The target was a rhodanese domain-containing protein from Alphaproteobacteria.

Target sequence: MQTSITSEELADMGDVTILDVRKKPAYDEDTVVIAGPAWRDPATIDDWASGLVGDLNVDKDGDRPVVCYCVRGHEVSQGASEELRRLGIDARYLEGGIDGWKATRGRLAPKP

Starting minibinder: MSLEEVFEEFLRLYREVDRRGYGLSPRFEPALDDAAFLYVMALRRGPEVIRRVAEALEEEIEVLREALRTGRADVDELFEIFKEFN

Predicted starting complex, target first:
């Protein structure tokens, strides 16, 4: 099972669930997100992760993974994706995080 | 020191800096929240991450000890130490 995804791969994906799991200080400091309003505070992952499992329904998205990103794709998003995988979600972290995405000129949206 | 012992010492020093008013930044409380997050995250990730977070917390402790000597907490340094985990 692939545990990470590159910015190039993400840009080529169609309808995919993207979760912003930046630590609160990093999230508060920035003005943009990669997609929609899905900030999920990694500090409270135990509070929201099980609801996400119910919302996703394992077969609803077919083979499309859930993609977590933090600032640079280091321990924060790696850990969040690992916890989601422990719950049975096909979750991957974005290599290089939102910084890497910005460097590839990937599409950004304003924070909600 | 264990990760728990290091975090307890960090918290003790953080509280003393706060009580003395040396952490007069709106980012001082978020720095505590960041440390608490990394502590919990390390326990879930395992021994190598535990070691790395414990080492970072020891650096945080030194920042707080310096704040007690100088009367001013370097809150930016507290966040900079943890950026490796972002």
């Amino acid at each position: 099972m692939q545990t990470s995804i590159t910015s190039e791969e993400l840009a080529d994906m169609g309808d995919v669930t993207i979760l912003d799991v930046r630590k609160k200080p990093a999230y508060d400091e920035d003005t943009v997100v990669i997609a929609g309003p899905a900030w999920r505070d990694p500090a409270t992952i135990d509070d929201w992760a099980s609801g996400l499992v119910g919302d996703l329904n394992v077969d609803k998205d077919g083979d499309r993974p859930v993609v977590c990103y933090c600032v640079r794709g280091h321990e924060v998003s790696q850990g969040a994706s690992e916890e989601l995988r422990r719950l049975g979600i096909d979750a991957r972290y974005l290599e290089g995080g939102i910084d890497g995405w910005k460097a590839t000129r990937g599409r950004l949206a304003p924070k909600p | 020191m264990s990760l728990e012992e290091v975090f307890e010492e960090f918290l003790r020093l953080y509280r003393e800096v706060d009580r003395r008013g040396y952490g007069l930044s709106p980012r001082f409380e978020p720095a505590l929240d960041d440390a608490a997050f990394l502590y919990v995250m390390a326990l879930r990730r395992g021994p190598e991450v535990i070691r790395r977070v414990a080492e970072a917390l020891e650096e945080e402790i030194e920042v707080l000890r310096e704040a007690l000597r100088t009367g001013r907490a370097d809150v930016d340094e507290l966040f900079e130490i943890f950026k490796e985990f972002n």

All structures and binding effects described here were predicted by computation, and none was measured at the bench.

## Variant 1: positions 38 and 83

The binder's first mutations were L to E at position 38 and K to R at position 83. L38, on helix 2, grazed target K23, while K83, on helix 4, made a backbone hydrogen bond to target R72. Looking at this pair, the predicted binding verdict was unfavorable, and the starting design remained the current lead.

E38 formed a salt bridge with target K23 and R83 one with target E29, but binder M41 lost its packing on target E75. The new charge pairs may not have repaid that loss.

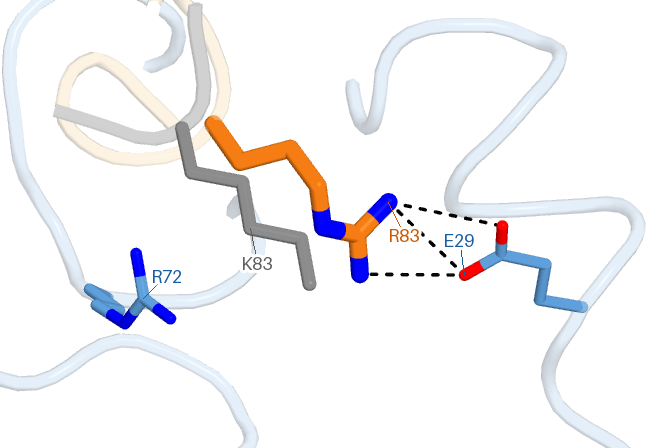
K to R at position 83 near target E29 and R72, with the old side chain gray, the new one orange and target residues blue. Each close-up shows one of several predicted models, with close polar atoms joined by dashes; some don't hold up in repeat predictions, and the text doesn't count them.

## Variant 2: positions 11 and 86

Next came L to V at position 11, off the interface in helix 1, and N to D at position 86. The terminal N86 hydrogen-bonded to target K23, rested against V71 and held H74 through backbone bonds. Computed for these mutations: tighter binding, making this the current lead.

D86 kept that footing and turned the hydrogen bond with target K23 into a salt bridge. A carboxylate facing lysine was the likelier cause, although V11 was not tested separately.

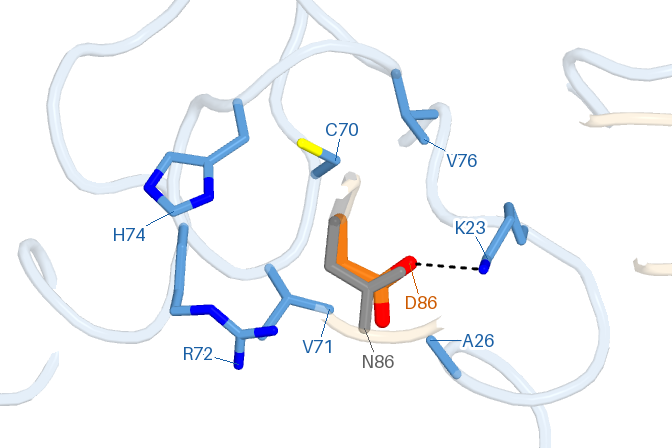
N to D at position 86, with target residues including K23, V71 and H74.

## Variant 3: positions 37 and 59

This variant combined F to E at position 37 with E to R at position 59. F37, on helix 2, lay against target K23, P42, A43 and V76; E59, on helix 3, had no lasting contact. The predicted outcome was a large loss of binding, and both were dropped.

No reliable complex emerged. Pushing a charge into that mostly nonpolar patch was the plausible problem.

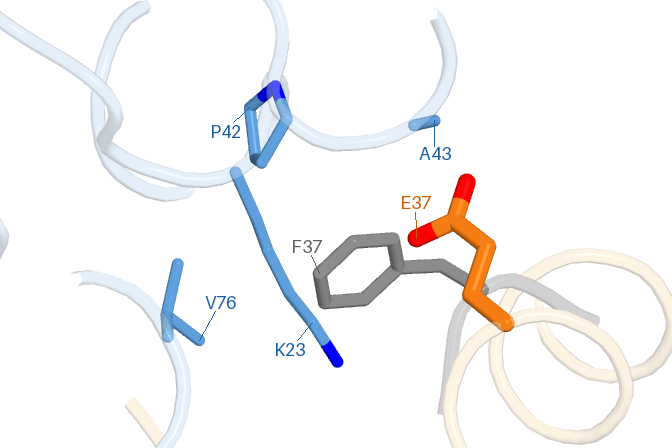
F to E at position 37, with target K23, P42, A43 and V76.

## Variant 4: positions 49 and 85

V to I at position 49, in helix 3, accompanied F to Y at position 85, in helix 4. Both original residues leaned on target E75, and F85 also made main-chain hydrogen bonds with target E75 and V76. Once the pair was scored, the predicted verdict was a heavy loss.

The binder could not be placed with confidence. Both mutations added bulk, so crowding near target E75 was possible.

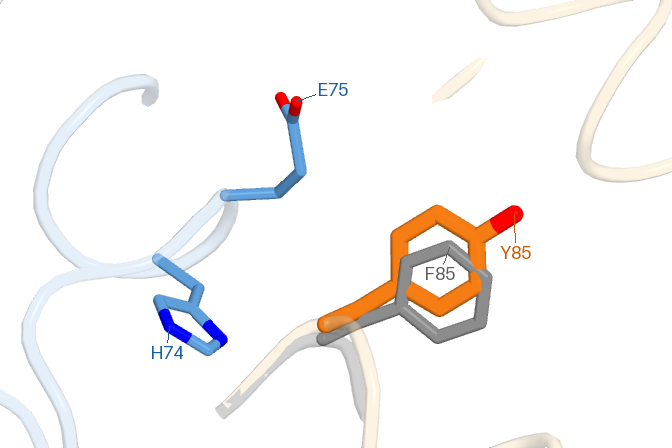
F to Y at position 85, beside target H74 and E75.

## Variant 5: positions 45 and 85

R to K at position 45 came with F to M at position 85. R45, on helix 2, lay along target Q78 and G79 and paired with E82, while F85 held target E75 and V76. Looking at these mutations, the modelled binding verdict was strongly unfavorable.

There was no trustworthy pose to inspect. Lysine's shorter reach or the missing aromatic ring could have been responsible.

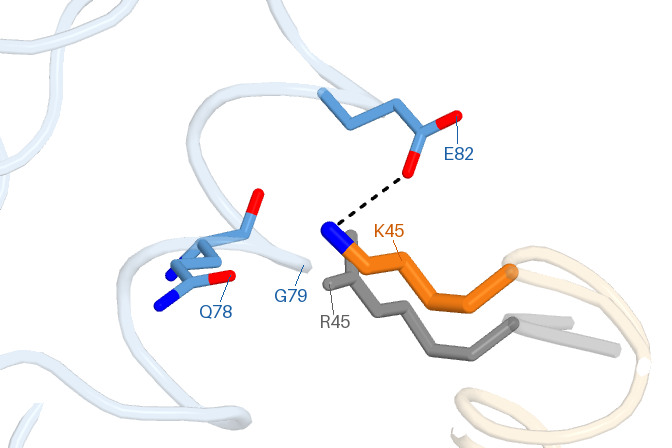
R to K at position 45, with target Q78, G79 and E82.

## Variant 6: positions 52 and 85

R to I at position 52, in helix 3, and F to L at position 85 changed two neighbors of target E75, the first its salt-bridge partner. Computed for the pair: much weaker binding.

The binder's placement was uncertain. Isoleucine could not replace the charge pairing, but its effect was inseparable from that of L85.

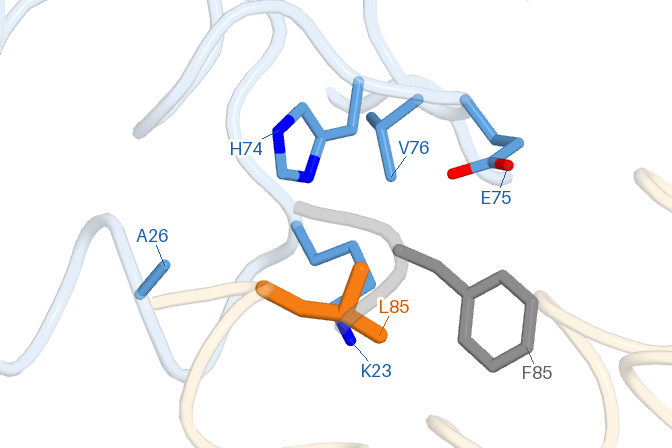
F to L at position 85, overlaid on the earlier design's pose, near target H74, E75 and V76.

## Variant 7: positions 44 and 86

R to K at position 44 was paired with the reversion D to N at position 86. R44, on helix 2, made a salt bridge with target D46 and a backbone hydrogen bond to target R86; binder D86 paired with target K23. The expected outcome was a loss of binding, so variant 2 stayed the current lead.

K44 preserved the arginine's contacts, whereas N86 fell back to a hydrogen bond with target K23. This mirrored variant 2 and strengthened the case for aspartate.

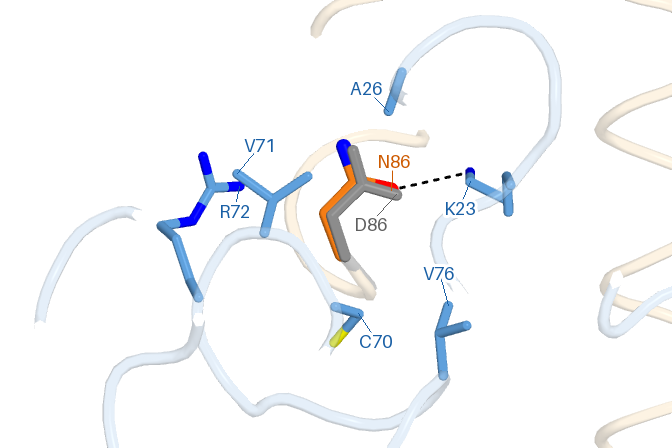
D to N at position 86, with target residues including K23, V71 and R72.

## Variant 8: positions 77 and 82

Helix 4 received E to R at position 77 and F to M at position 82. E77 had no persistent contact, and F82 made a backbone hydrogen bond to target K23. Scored together, they returned a predicted gain and entered the current lead.

R77 stayed clear of the target, M82 only brushed target K23, and binder F79 regained a contact with target P25 that variant 2 had lost. The helix may have settled differently, but the contacts offered no clear explanation.

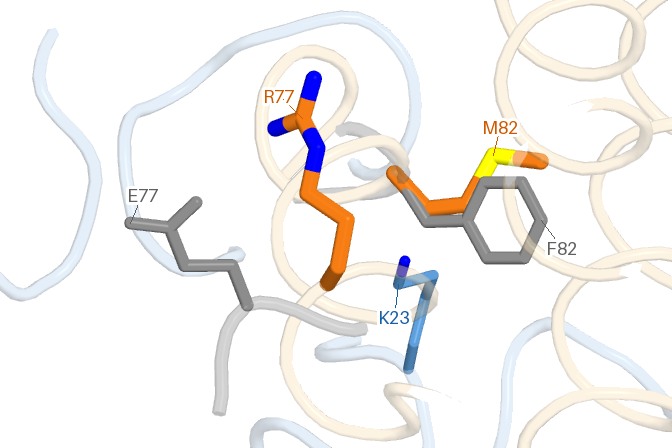
F to M at position 82 and E to R at position 77, with target K23.

## Variant 9: positions 79 and 85

F to M at position 79 and F to L at position 85 removed the rings resting on target P25 and E75, respectively. Looking at this combination, the computed binding verdict was strongly unfavorable.

M79 let go of the target, and L85 lost the main-chain bond to target V76. Either could have mattered; the ring at 85 may help position its own backbone.

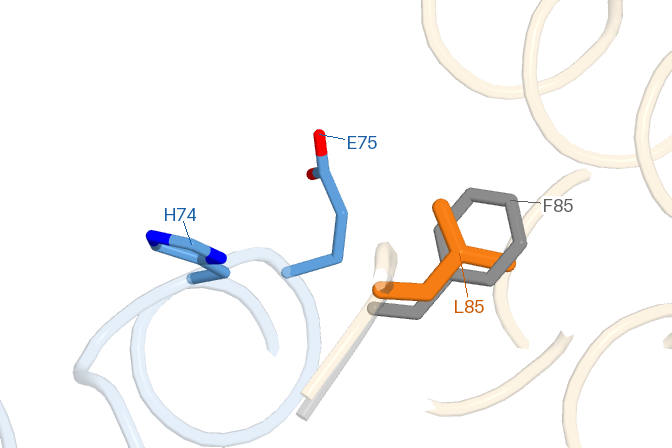
F to L at position 85, beside target H74 and E75.

## Variant 10: positions 85 and 86

F to L at position 85 and D to V at position 86 altered the tail that bonded to the backbone of target H74, E75 and V76. Computed for these mutations: far weaker binding.

No dependable binding mode was found. Valine could not pair with target K23, which probably compounded the loss of the ring.

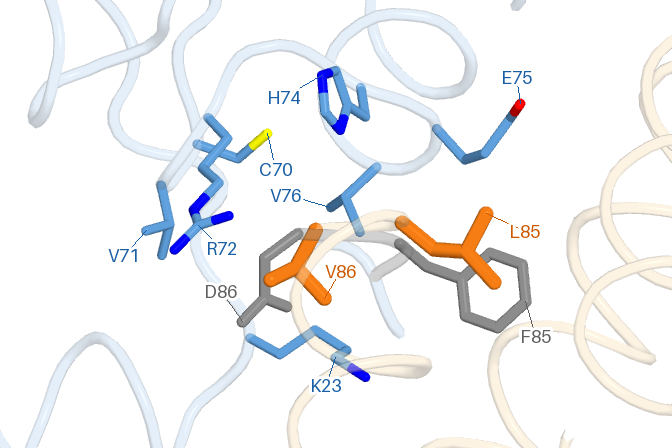
D to V at position 86 and F to L at position 85, near target K23, V71, H74 and E75.

## Variant 11: positions 37 and 84

F to L at position 37 changed the residue covering target K23, P42, A43 and V76. With it came E to K at position 84, a helix 4 residue with a backbone hydrogen bond to target H74. The predicted outcome was a loss of binding.

K84 kept that bond, but L37 no longer reached target V76, suggesting that leucine was too small to fill the patch.

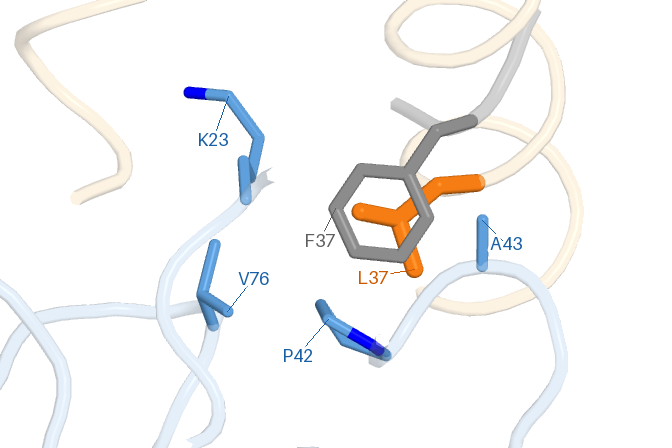
F to L at position 37, with target K23, P42, A43 and V76.

## Variant 12: positions 37 and 84

The same sites, facing the target's nonpolar patch and H74, took F to W at position 37 and E to P at position 84. With both scored, the predicted verdict was a severe loss.

The model gave no convincing complex. Tryptophan may have been too bulky, or proline may have distorted the end of helix 4.

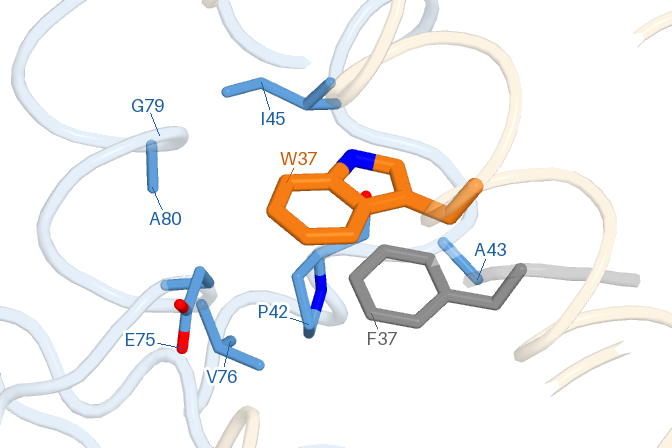
F to W at position 37, with target residues including P42, A43, I45 and V76.

## Variant 13: positions 84 and 85

E to Q at position 84 and F to Y at position 85 changed the residues making backbone bonds with target H74, E75 and V76. Looking at the two together, the predicted binding verdict was sharply unfavorable.

Both kept their contacts, but binder D86 lost its salt bridge to target K23 and its main-chain pairing with target H74. Accommodating the tyrosine hydroxyl might have shifted the tail.

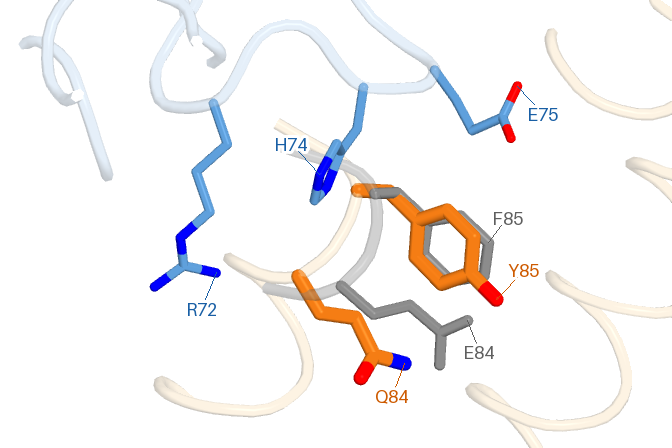
F to Y at position 85 and E to Q at position 84, with target R72, H74 and E75.

## Variant 14: positions 37 and 84

F to Y at position 37, over the target's nonpolar patch, joined E to Q at position 84, beside target H74. Computed for this pair: essentially unaltered binding, leaving variant 8 as the current lead.

Y37 covered the same residues as phenylalanine, and Q84 kept its backbone bond. With Q84 apparently tolerated, Y85 became the likely culprit in variant 13.

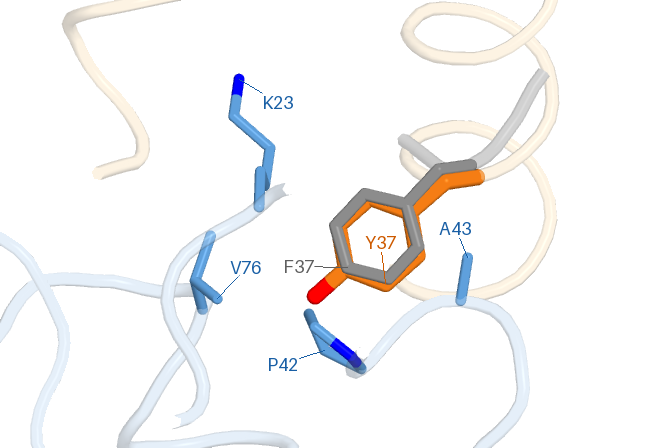
F to Y at position 37, with target K23, P42, A43 and V76.

## Variant 15: positions 3 and 40

L to K at position 3, in helix 1, and V to R at position 40, in helix 2, replaced residues with no stable target contact. The modelled outcome was a gain in binding, and this became the current lead.

K3 remained off the interface and R40 just skimmed target A43, but binder R44 added a salt bridge to target E83, while binder R27 lost one to target E29. The benefit may have been indirect and could not be assigned to either mutation.

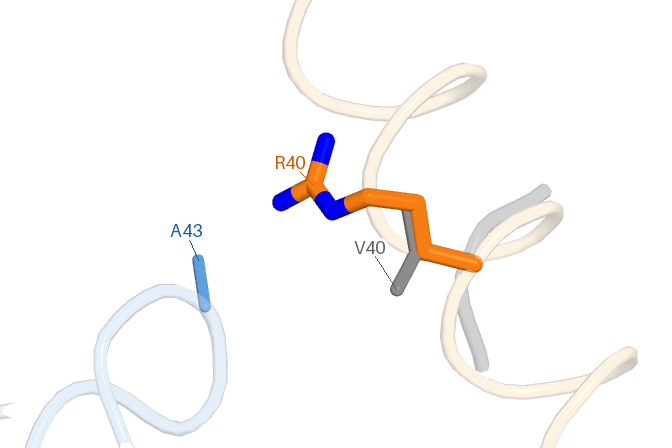
V to R at position 40, near target A43.

## Variant 16: positions 37 and 86

F to A at position 37 trimmed the ring on the target's nonpolar patch, and D to E at position 86 lengthened the acid paired with target K23. Scored as a pair, they gave a large predicted loss.

A37 touched only target A43. E86 kept the salt bridge, but its backbone bonds moved from target H74 to V71, R72 and G73. Both the uncovered patch and the displaced tail probably cost something.

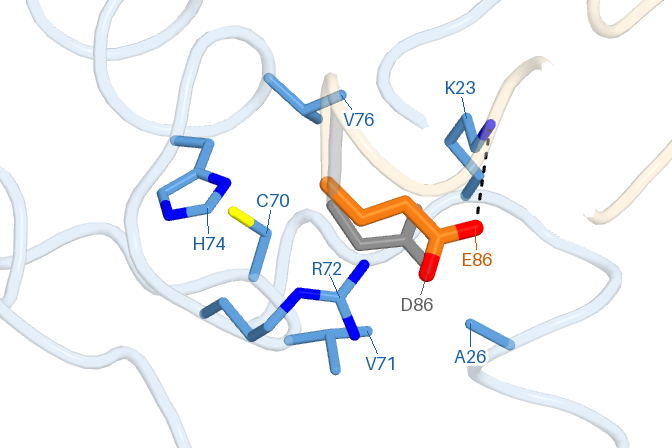
D to E at position 86, with target residues including K23, V71, R72 and H74.

## Variant 17: positions 52 and 85

R to H at position 52 and F to G at position 85 replaced the charge partner of target E75 and the ring lying against it. Looking at these mutations, the computed binding verdict was strongly unfavorable.

H52 touched target E75 without a salt bridge, G85 lost the bond to target V76, and binder D86 lost its salt bridge to target K23. Glycine plausibly loosened the tail, though H52 may have shared the blame.

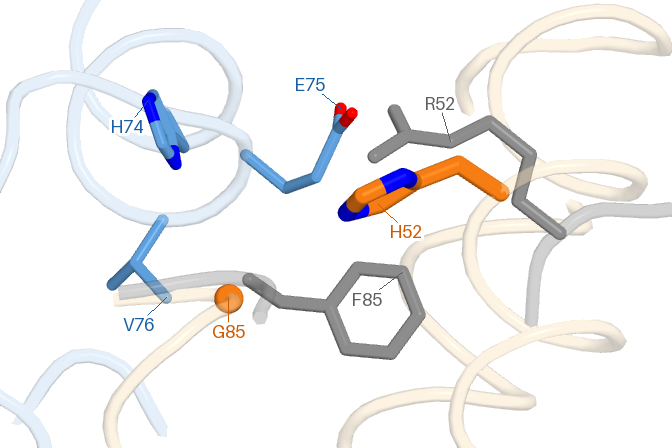
F to G at position 85 and R to H at position 52, with target H74, E75 and V76.

## What the predictions favored

The best design was variant 15, predicted to bind far better than the start. It carried K3, V11, R40, R77, M82 and D86.

Final sequence: MSKEEVFEEFVRLYREVDRRGYGLSPRFEPALDDAAFLYRMALRRGPEVIRRVAEALEEEIEVLREALRTGRADVDRLFEIMKEFD

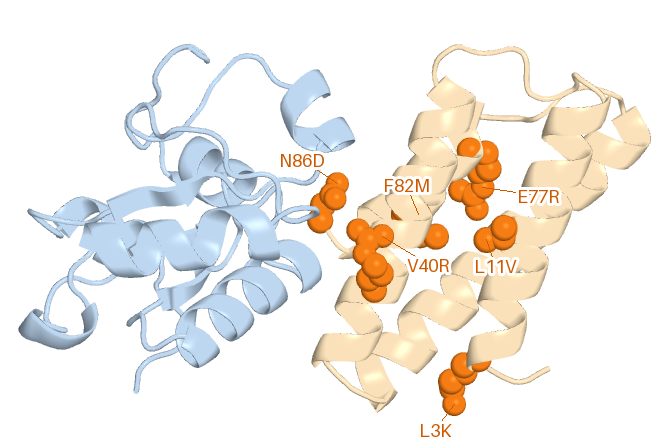
The final complex, with the target pale blue, the binder pale orange and side chains that differ from the start as orange spheres.

The predictions favored a binder whose C-terminal backbone bonded to target H74, E75 and V76, with phenylalanine at position 85 and a short acid, aspartate, at 86 facing target K23. Every variant replacing F85, whether with Y, M, L or G, fared far worse, though each carried a second mutation. Position 37 was best served by a phenylalanine or tyrosine ring spanning target K23, P42, A43 and V76.

Around these anchors, the favored design matched the target's charges: binder D34 with target K23, R44 with target D46 and E83, R45 with target E82, R52 with target E75, and K83 with target E29. Binder M41 and V49 packed against target E75, and binder F79 against target P25. The predictions argued against small, charged or oversized residues at 37, against proline or glycine in the tail, and against assuming that extra salt bridges alone would tighten binding.